# Changes to a minibinder against 3-oxoadipate CoA-transferase

The target was a bacterial 3-oxoadipate CoA-transferase.

Target sequence: MIDKQTSDLLEVVSRVNEGDTVAIGGFGGAGSPNMLIDALIKNKNAKNLVIVTNNAGQKEEGIAALLKAGKVRKIICSFPRMKDSWVFEDLYRKGEIELELVPQGNMAERLRASGAGIGAFFTPTGYGTALAEGKETREIDGVNYVLEYPIRVDVALIKAAVADRYGNLTYKKTARNFGPVMAMAAKTTIAEVSEVVEAGQLDPECVVTPGIYVNVFIKV

Starting binder: GPEKLVLMVSISPGDDPDEYMAMPVLINADTKDVLFPLEEAEVLTLDEIADMAIEIDEEYGDGLEVQLVIDAYGVEPEAAEELRELIRERRQ

Predicted structure:
Amino acid sequence: MIDKQTSDLLEVVSRVNEGDTVAIGGFGGAGSPNMLIDALIKNKNAKNLVIVTNNAGQKEEGIAALLKAGKVRKIICSFPRMKDSWVFEDLYRKGEIELELVPQGNMAERLRASGAGIGAFFTPTGYGTALAEGKETREIDGVNYVLEYPIRVDVALIKAAVADRYGNLTYKKTARNFGPVMAMAAKTTIAEVSEVVEAGQLDPECVVTPGIYVNVFIKV
Amino acid sequence: GPEKLVLMVSISPGDDPDEYMAMPVLINADTKDVLFPLEEAEVLTLDEIADMAIEIDEEYGDGLEVQLVIDAYGVEPEAAEELRELIRERRQ
């Protein structure tokens, strides 16, 4: 019987290794897998991480706490500065964390490309600007494009609303953000969920992340 | 040669059909330094975003060329194109 639910938080976060690229879901405070992040901070083997996320966290909680714990060498994100993002700002000013700023659209497509096994793709974003310097370009049907590459993800930590035992996930609209595409992109996807229902109780039309993309989940 | 600045304006859906969550980022393409004019994303109309872009040009541009990138996610392509046009008109 397939049952991807666990209560063993330590084992779950032990799947993150030194140097891993870890995607972490959420936007601002919404949809952040804070229980997984807090547990990851306690994992002594988790260090020198590359974090792929929407933002760099606020105050000293969630992603900001992960940064403050010294676990992260590089962050790839779309909105690193937010209200009370002083942990990231301090580390960045001191040169203690590397930033790769990636537009939201590019981040979504680079993650999707990784999940789809696409080796590279052309996008119009940035063409004709200094952001395209050094990158291959191509004209296709009268439109100019810039070549981009997938973001490789070892582990995804995401938060979802409801799971069944197969790992099928639904999300609250405002908390979805990059969660589904991160689950698709990662070799290992770990979910933190608010509610667990019996098999067959999820409306198939509402399942955003099919269970084939989820390795394990834990209920908060 | 003169330094190049890139103003990247990220937009995604706002709470109302005519509003967008907007975040500007100013990138020095030569040094790779990144400046964040706003402390957080704001929900604005396209006209307000265009006004914001011009204010950033005036405050941070220092007479340098400021290239524009519209980063649209989850919005209709027409909204991104309209924003580009609104900024272009104001830059004239």

All structures and outcomes were computed by a predictive model, with nothing measured in a laboratory.

## E39->Y/V69->I

Against the parent (the best design so far, initially the starting binder), E39->Y/V69->I was predicted to be worse and was dropped. Loop residue E39 had formed a backbone hydrogen bond with target K83, whereas Y39 only grazed target R81. I69 kept valine's contacts with target G126, T129 and L131, so the loop was the likelier cause.

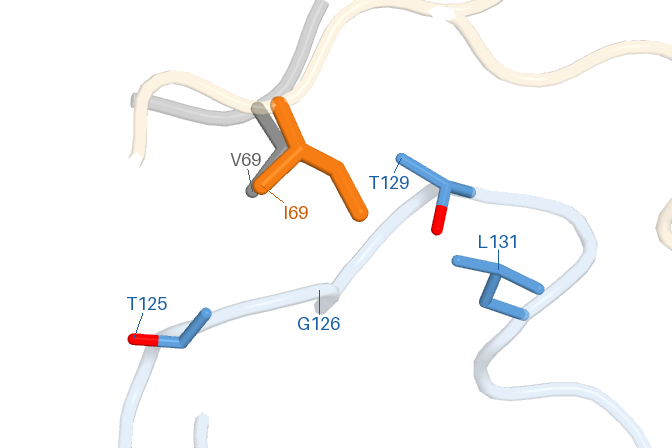
V69->I near target T125, G126, T129 and L131, with the old side chain gray, the new one orange and the target blue. Each close-up shows one of several predicted models, with close polar atoms joined by dashes; the text goes by what most predictions agree on, which may be fewer bonds.

## M23->Y/Q67->H

Per the model, M23->Y/Q67->H probably lowered affinity sharply. In the parent's strands, M23 lay against target F79, while Q67 touched target T129 and hydrogen-bonded to the backbone of A130. Rigid rings may have fitted poorly in place of these flexible chains, but the variant could not be placed reliably.

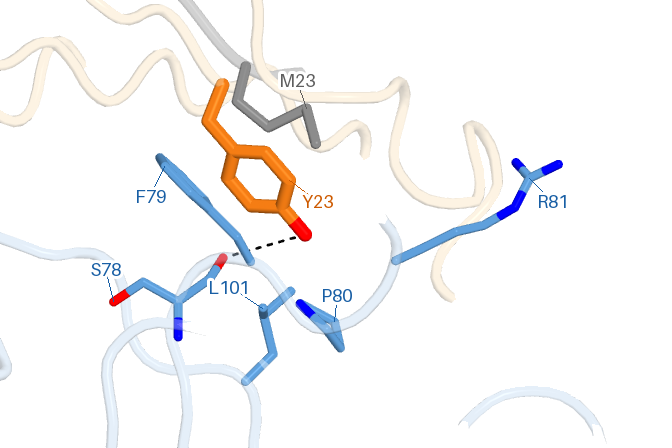
M23->Y near target F79, P80, R81 and L101.

## M23->N/Q67->Y

The next round tested M23->N/Q67->Y, giving a predicted binder far looser than the parent. No dependable complex emerged. Short, polar asparagine would plausibly cover target F79 less well than methionine, although the bulky tyrosine could also have been responsible.

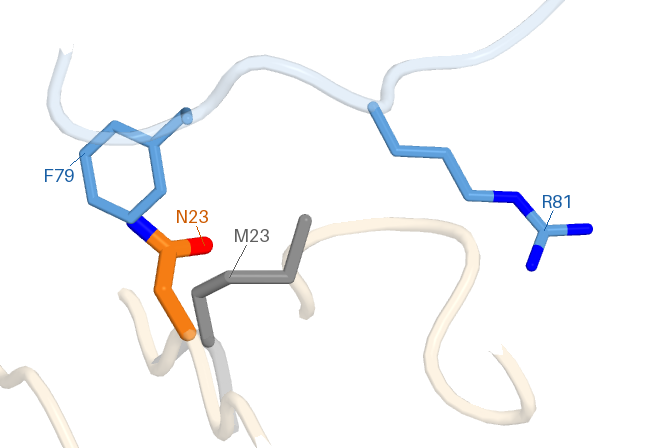
M23->N, laid onto the parent's pose, near target F79 and R81.

## S10->N/E39->R/Q67->D

Relative to the parent, S10->N/E39->R/Q67->D was computed to be worse. In the strands, N10 still met target F79, and D67 preserved glutamine's contacts. R39 lost the backbone bond to target K83, and its positive charge may have been unwelcome near target R81 and K83.

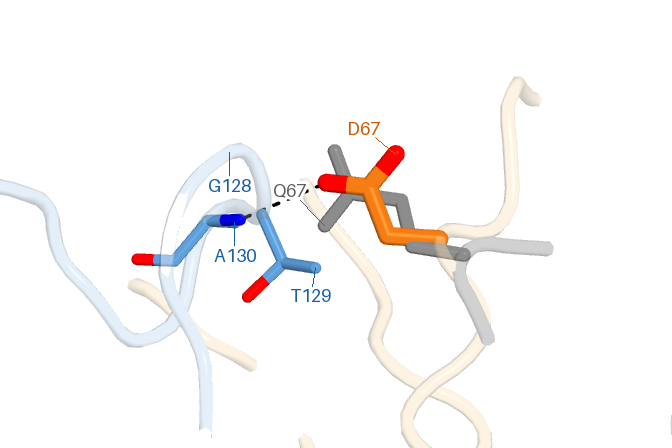
Q67->D near target G128, T129 and A130.

## E40->D/D71->F

The model suggested that E40->D/D71->F greatly reduced affinity. Loop residue D71 had hydrogen-bonded to the backbone of target Q104 and G105. F71 touched more target residues, including T125 and L131, but its ring could not replace those bonds, and binder Y73 lost some packing. D40 gave up only a marginal contact with target K83, which pointed toward position 71 as the cause.

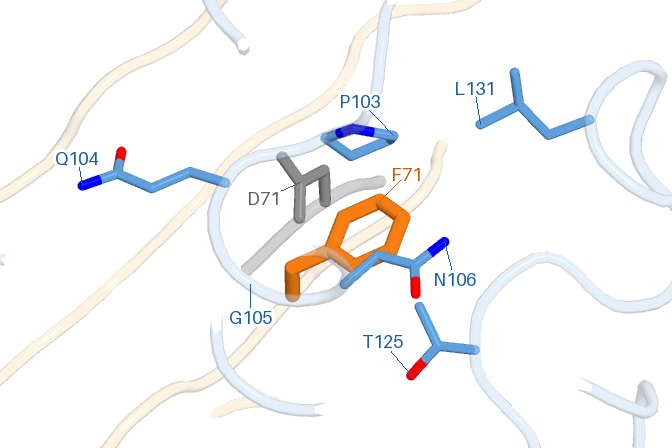
D71->F near target P103, Q104, G105, N106, T125 and L131.

## M23->K/Y73->E

With M23->K/Y73->E, predicted binding was far looser than the parent's, and the binder's placement was uncertain. M23 had covered target F79, and loop residue Y73 had rested on target Q104, G105, A108 and F178. Both changes brought charge to largely nonpolar contacts, where shedding water was probably costly.

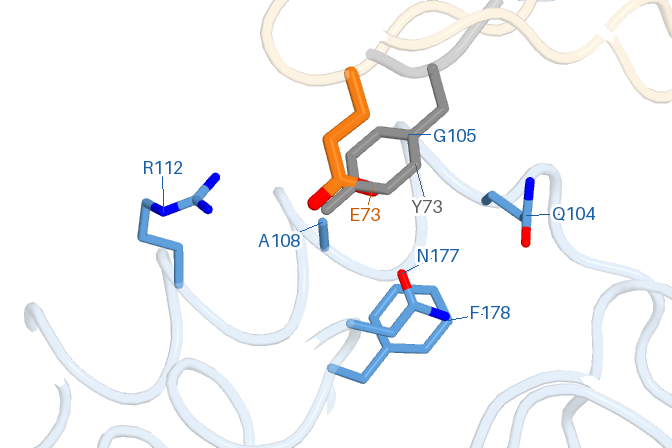
Y73->E near target Q104, G105, A108 and F178.

## Q67->L/D71->E

Q67->L/D71->E came out far worse than the parent in the prediction, with no reliable binding geometry. Leucine lacked a polar group to bond with the backbone of target A130. Glutamate kept aspartate's charge, but its extra length may have misaligned it with target Q104 and G105.

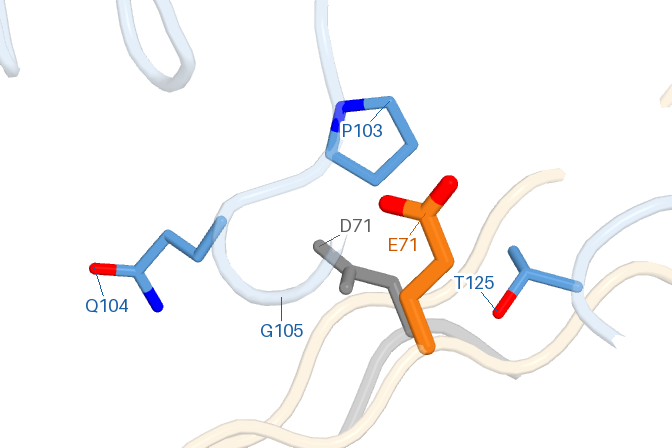
D71->E, laid onto the parent's pose, near target P103, Q104, G105 and T125.

## V6->I/V69->S

According to the model, V6->I/V69->S probably lowered affinity. I6, in the first strand, kept its contact with target L131 and added A130. S69, in the fifth, merely brushed target L131, where valine had also covered G126 and T129. Lost hydrophobic packing seemed the likelier explanation.

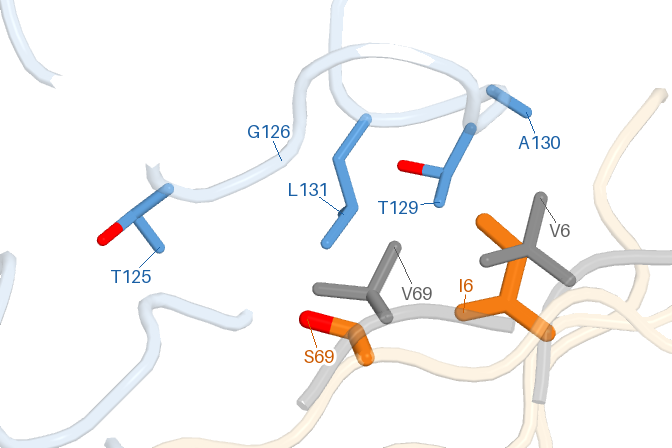
V6->I/V69->S near target G126, T129, A130 and L131.

## M8->R/E40->R/D71->A

Testing M8->R/E40->R/D71->A gave much looser predicted binding and no trustworthy complex. R8 put charge where the strand's methionine had met target L101 and P103, R40 risked repulsion from target K83, and A71 removed the hydrogen-bonding carboxylate. Any of these could have contributed, and the starting binder remained the parent.

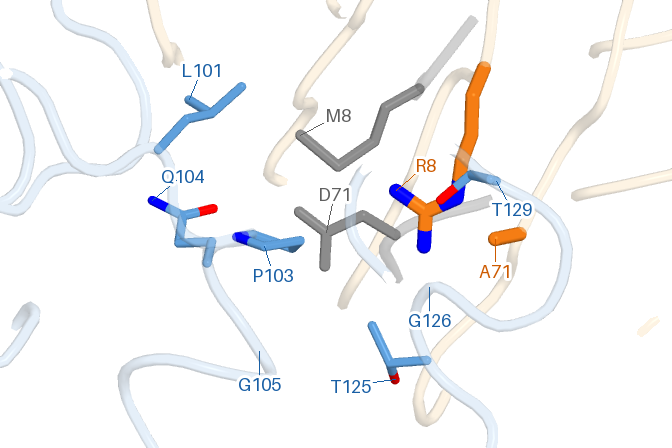
M8->R/D71->A near target L101, P103, Q104 and G105.

## S10->T/G74->T

S10->T/G74->T was predicted to be better than the parent and was carried forward. Neither threonine touched the target consistently, although S10 had met target F79. Instead, the binder shifted: M8, M21 and M23 gained contacts with target L131, F79 and P80, respectively, while V6, M8 and I27 lost theirs with target L131, P103 and L101. The new seating may have helped, but it could not be assigned to either change.

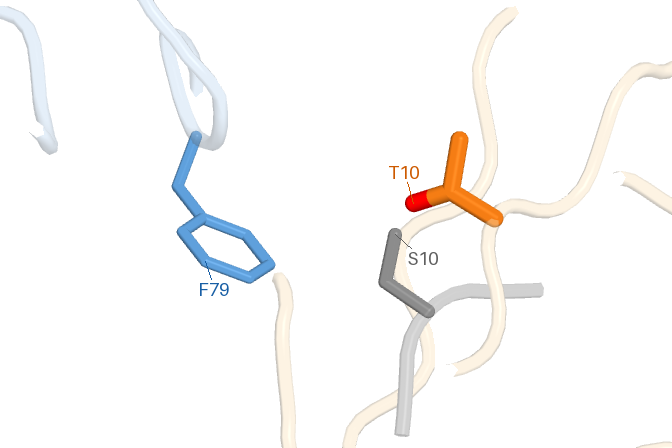
S10->T near target F79.

## T10->S/I11->A

Per the model, T10->S/I11->A probably raised affinity, and this variant became the parent. The restored S10 lightly touched target F79 and Q104, and its strand neighbor A11 just reached Q104. Binder M8 gained packing against target L101 and P103, though binder K32 lost a salt bridge to target E133. Smaller side chains may have let the first strand settle closer.

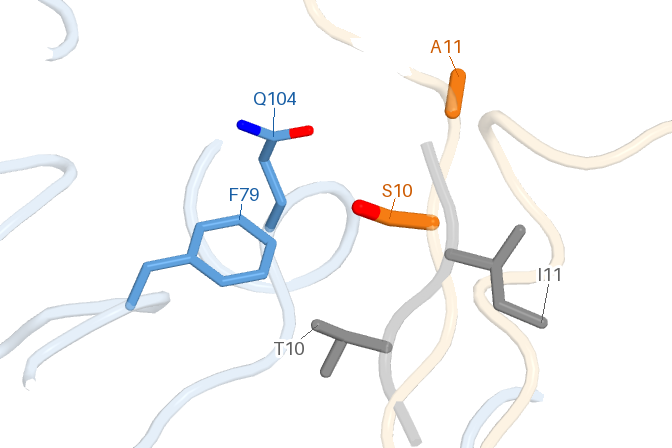
T10->S/I11->A near target F79 and Q104, with the old binder laid onto the new pose.

## A29->V/Y73->F

When A29->V/Y73->F was evaluated, predicted binding was far looser than the parent's. By now, Y73 lay against target G105, N106, E109 and T123 and hydrogen-bonded to T123. F73 held no lasting contact, suggesting that the hydroxyl had anchored the ring. However, loop residue V29 also lost alanine's contact with target E133.

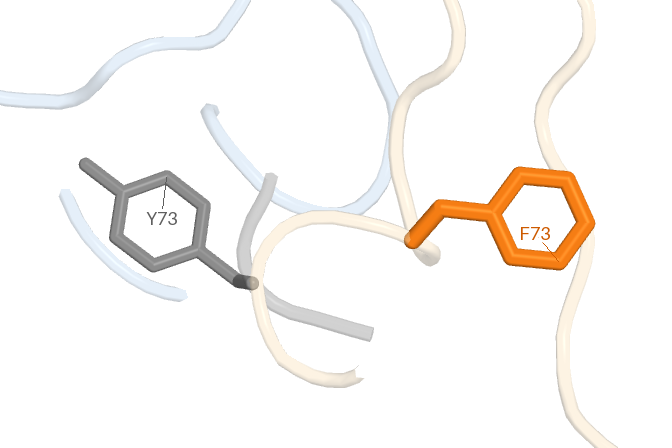
Y73->F, with the old binder laid onto the new pose and no target residue near enough to draw.

## V34->I/P37->R

Against the parent, V34->I/P37->R was computed to be far worse, and its position on the target was unresolved. Strand residue V34 had touched target L99 and L101, with a backbone hydrogen bond to target Y92, while loop residue P37 had bonded to target R81. Crowding by isoleucine and repulsion between arginines were both plausible.

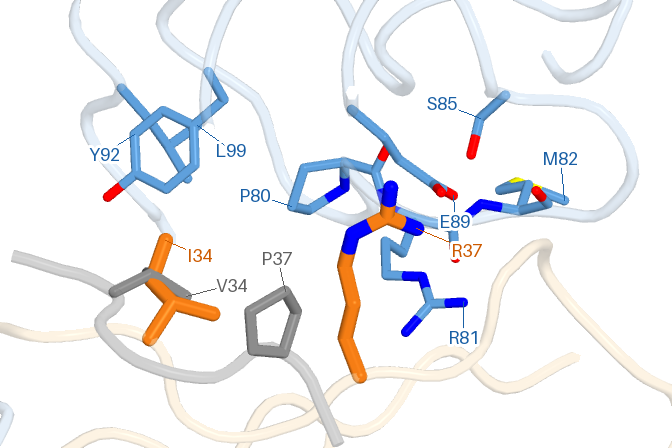
V34->I/P37->R, laid onto the parent's pose, near target P80, R81, Y92 and L99.

## A11->S/Q67->E

The model indicated that A11->S/Q67->E probably left affinity unchanged, so the parent was kept. S11 still skimmed target Q104. E67 retained both the packing against target T129 and the bond to the A130 backbone, suggesting that this site tolerated a charged group of glutamine's shape.

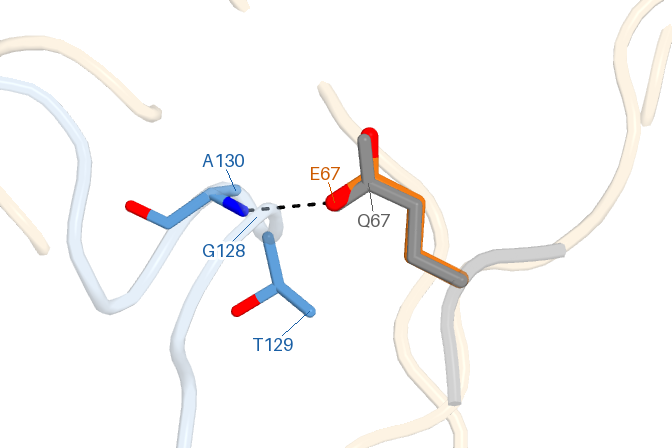
Q67->E near target G128, T129 and A130.

## S12->A/L35->I/L38->D

S12->A/L35->I/L38->D yielded a binder predicted to be tighter than the parent, and all three changes were kept. Loop residue L38 had scarcely reached target R81, whereas D38 formed a backbone hydrogen bond to it, perhaps aided by charge attraction. Binder M23 and A41 also gained contacts with target R81 and M82, respectively. A12 only grazed target F27 and I35 had no regular contact, making D38 a plausible but unproven source of the gain.

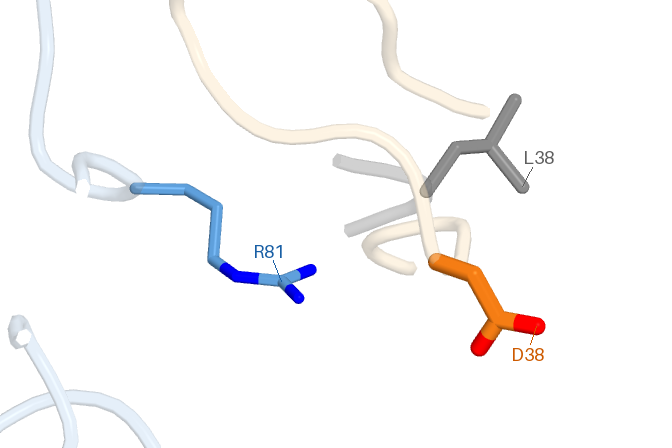
L38->D near target R81, with the old binder laid onto the new pose.

## A41->L/Y73->S

Compared with this parent, A41->L/Y73->S was predicted to be worse. Loop residue L41 reached target F79 but lost alanine's backbone bond with target R81. S73 kept only a faint contact with target G105, presumably because serine was too short to carry its hydroxyl to target T123.

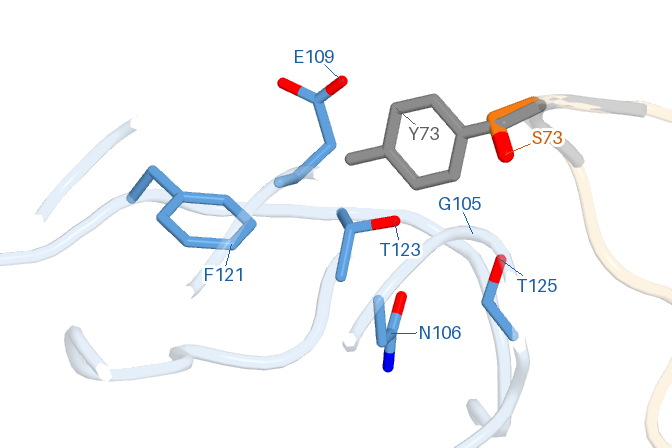
Y73->S near target G105, N106, E109 and T123.

## P37->V/I56->A

Per the model, P37->V/I56->A probably did not alter affinity, and neither change was kept. V37 preserved the bond to target R81, which ran through the binder's backbone and apparently did not require proline. Position 56, in a binder helix, had no persistent target contact before or after.

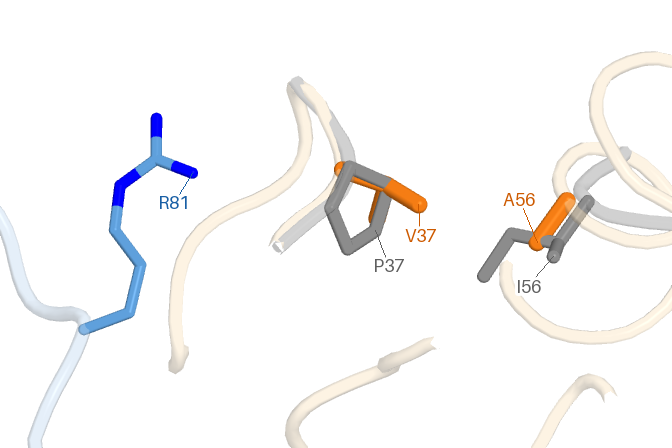
P37->V/I56->A, with target R81.

## F36->G/E39->Y/Q67->S

This round examined F36->G/E39->Y/Q67->S, and the expected binding was looser than the parent's. Loop residue F36 had nestled among target P80, R81, F88, Y92 and L99, and glycine surrendered nearly all of that contact. S67 lost the bond to target A130, while Y39, like E39, hardly touched target R81. Both the missing ring and the missing bond may have mattered.

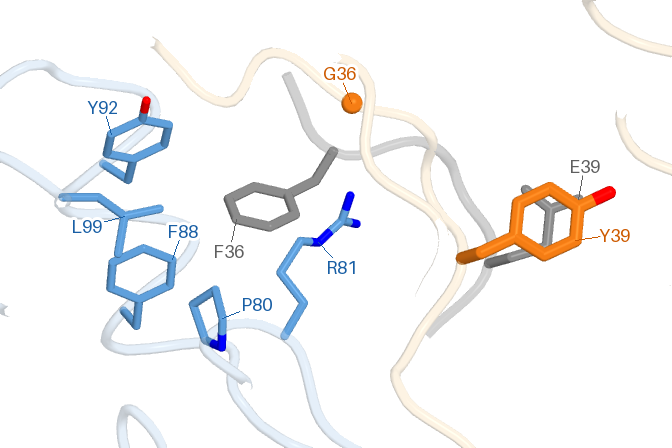
F36->G/E39->Y near target P80, R81, F88, Y92 and L99.

## I11->A/S12->A/L35->I/L38->D/G74->T

The best design overall carried these accumulated changes. It was predicted to be far better than the starting binder, with a confidently modelled interface.

Final binder: GPEKLVLMVSAAPGDDPDEYMAMPVLINADTKDVIFPDEEAEVLTLDEIADMAIEIDEEYGDGLEVQLVIDAYTVEPEAAEELRELIRERRQ

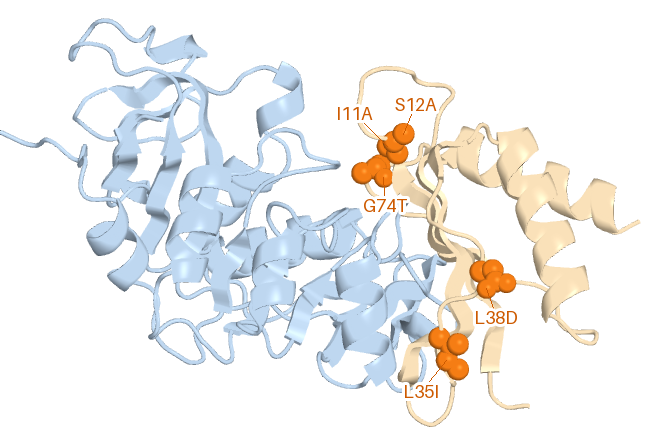
The whole final complex, with the target pale blue, the binder pale orange and side chains that differ from the start as orange spheres.

## What the predictions favored

The predictions favored nonpolar binder strands over the target's hydrophobic surface: M21 and M23 on target F79, M8 and V34 around target L101, and V69 on target L131. The aromatic ring of binder F36 extended this packing to target F88 and Y92.

Hydrogen bonds accompanied that packing. The preferred designs had a short carboxylate at binder position 71 for the target G105 backbone, tyrosine at 73 for target T123, and glutamine or glutamate at 67 for the target A130 backbone. The binder loop at 37–41 held target R81 through backbone bonds and fared best with acidic residues and a small side chain at 41.

Variants that charged the nonpolar contacts, placed arginine near target R81 and K83, or trimmed binder F36, V69 or Y73 were disfavored. Gains came with changes at positions that had little direct contact, leaving the main contact residues in place. Because every round combined changes, each single-position preference remained an inference.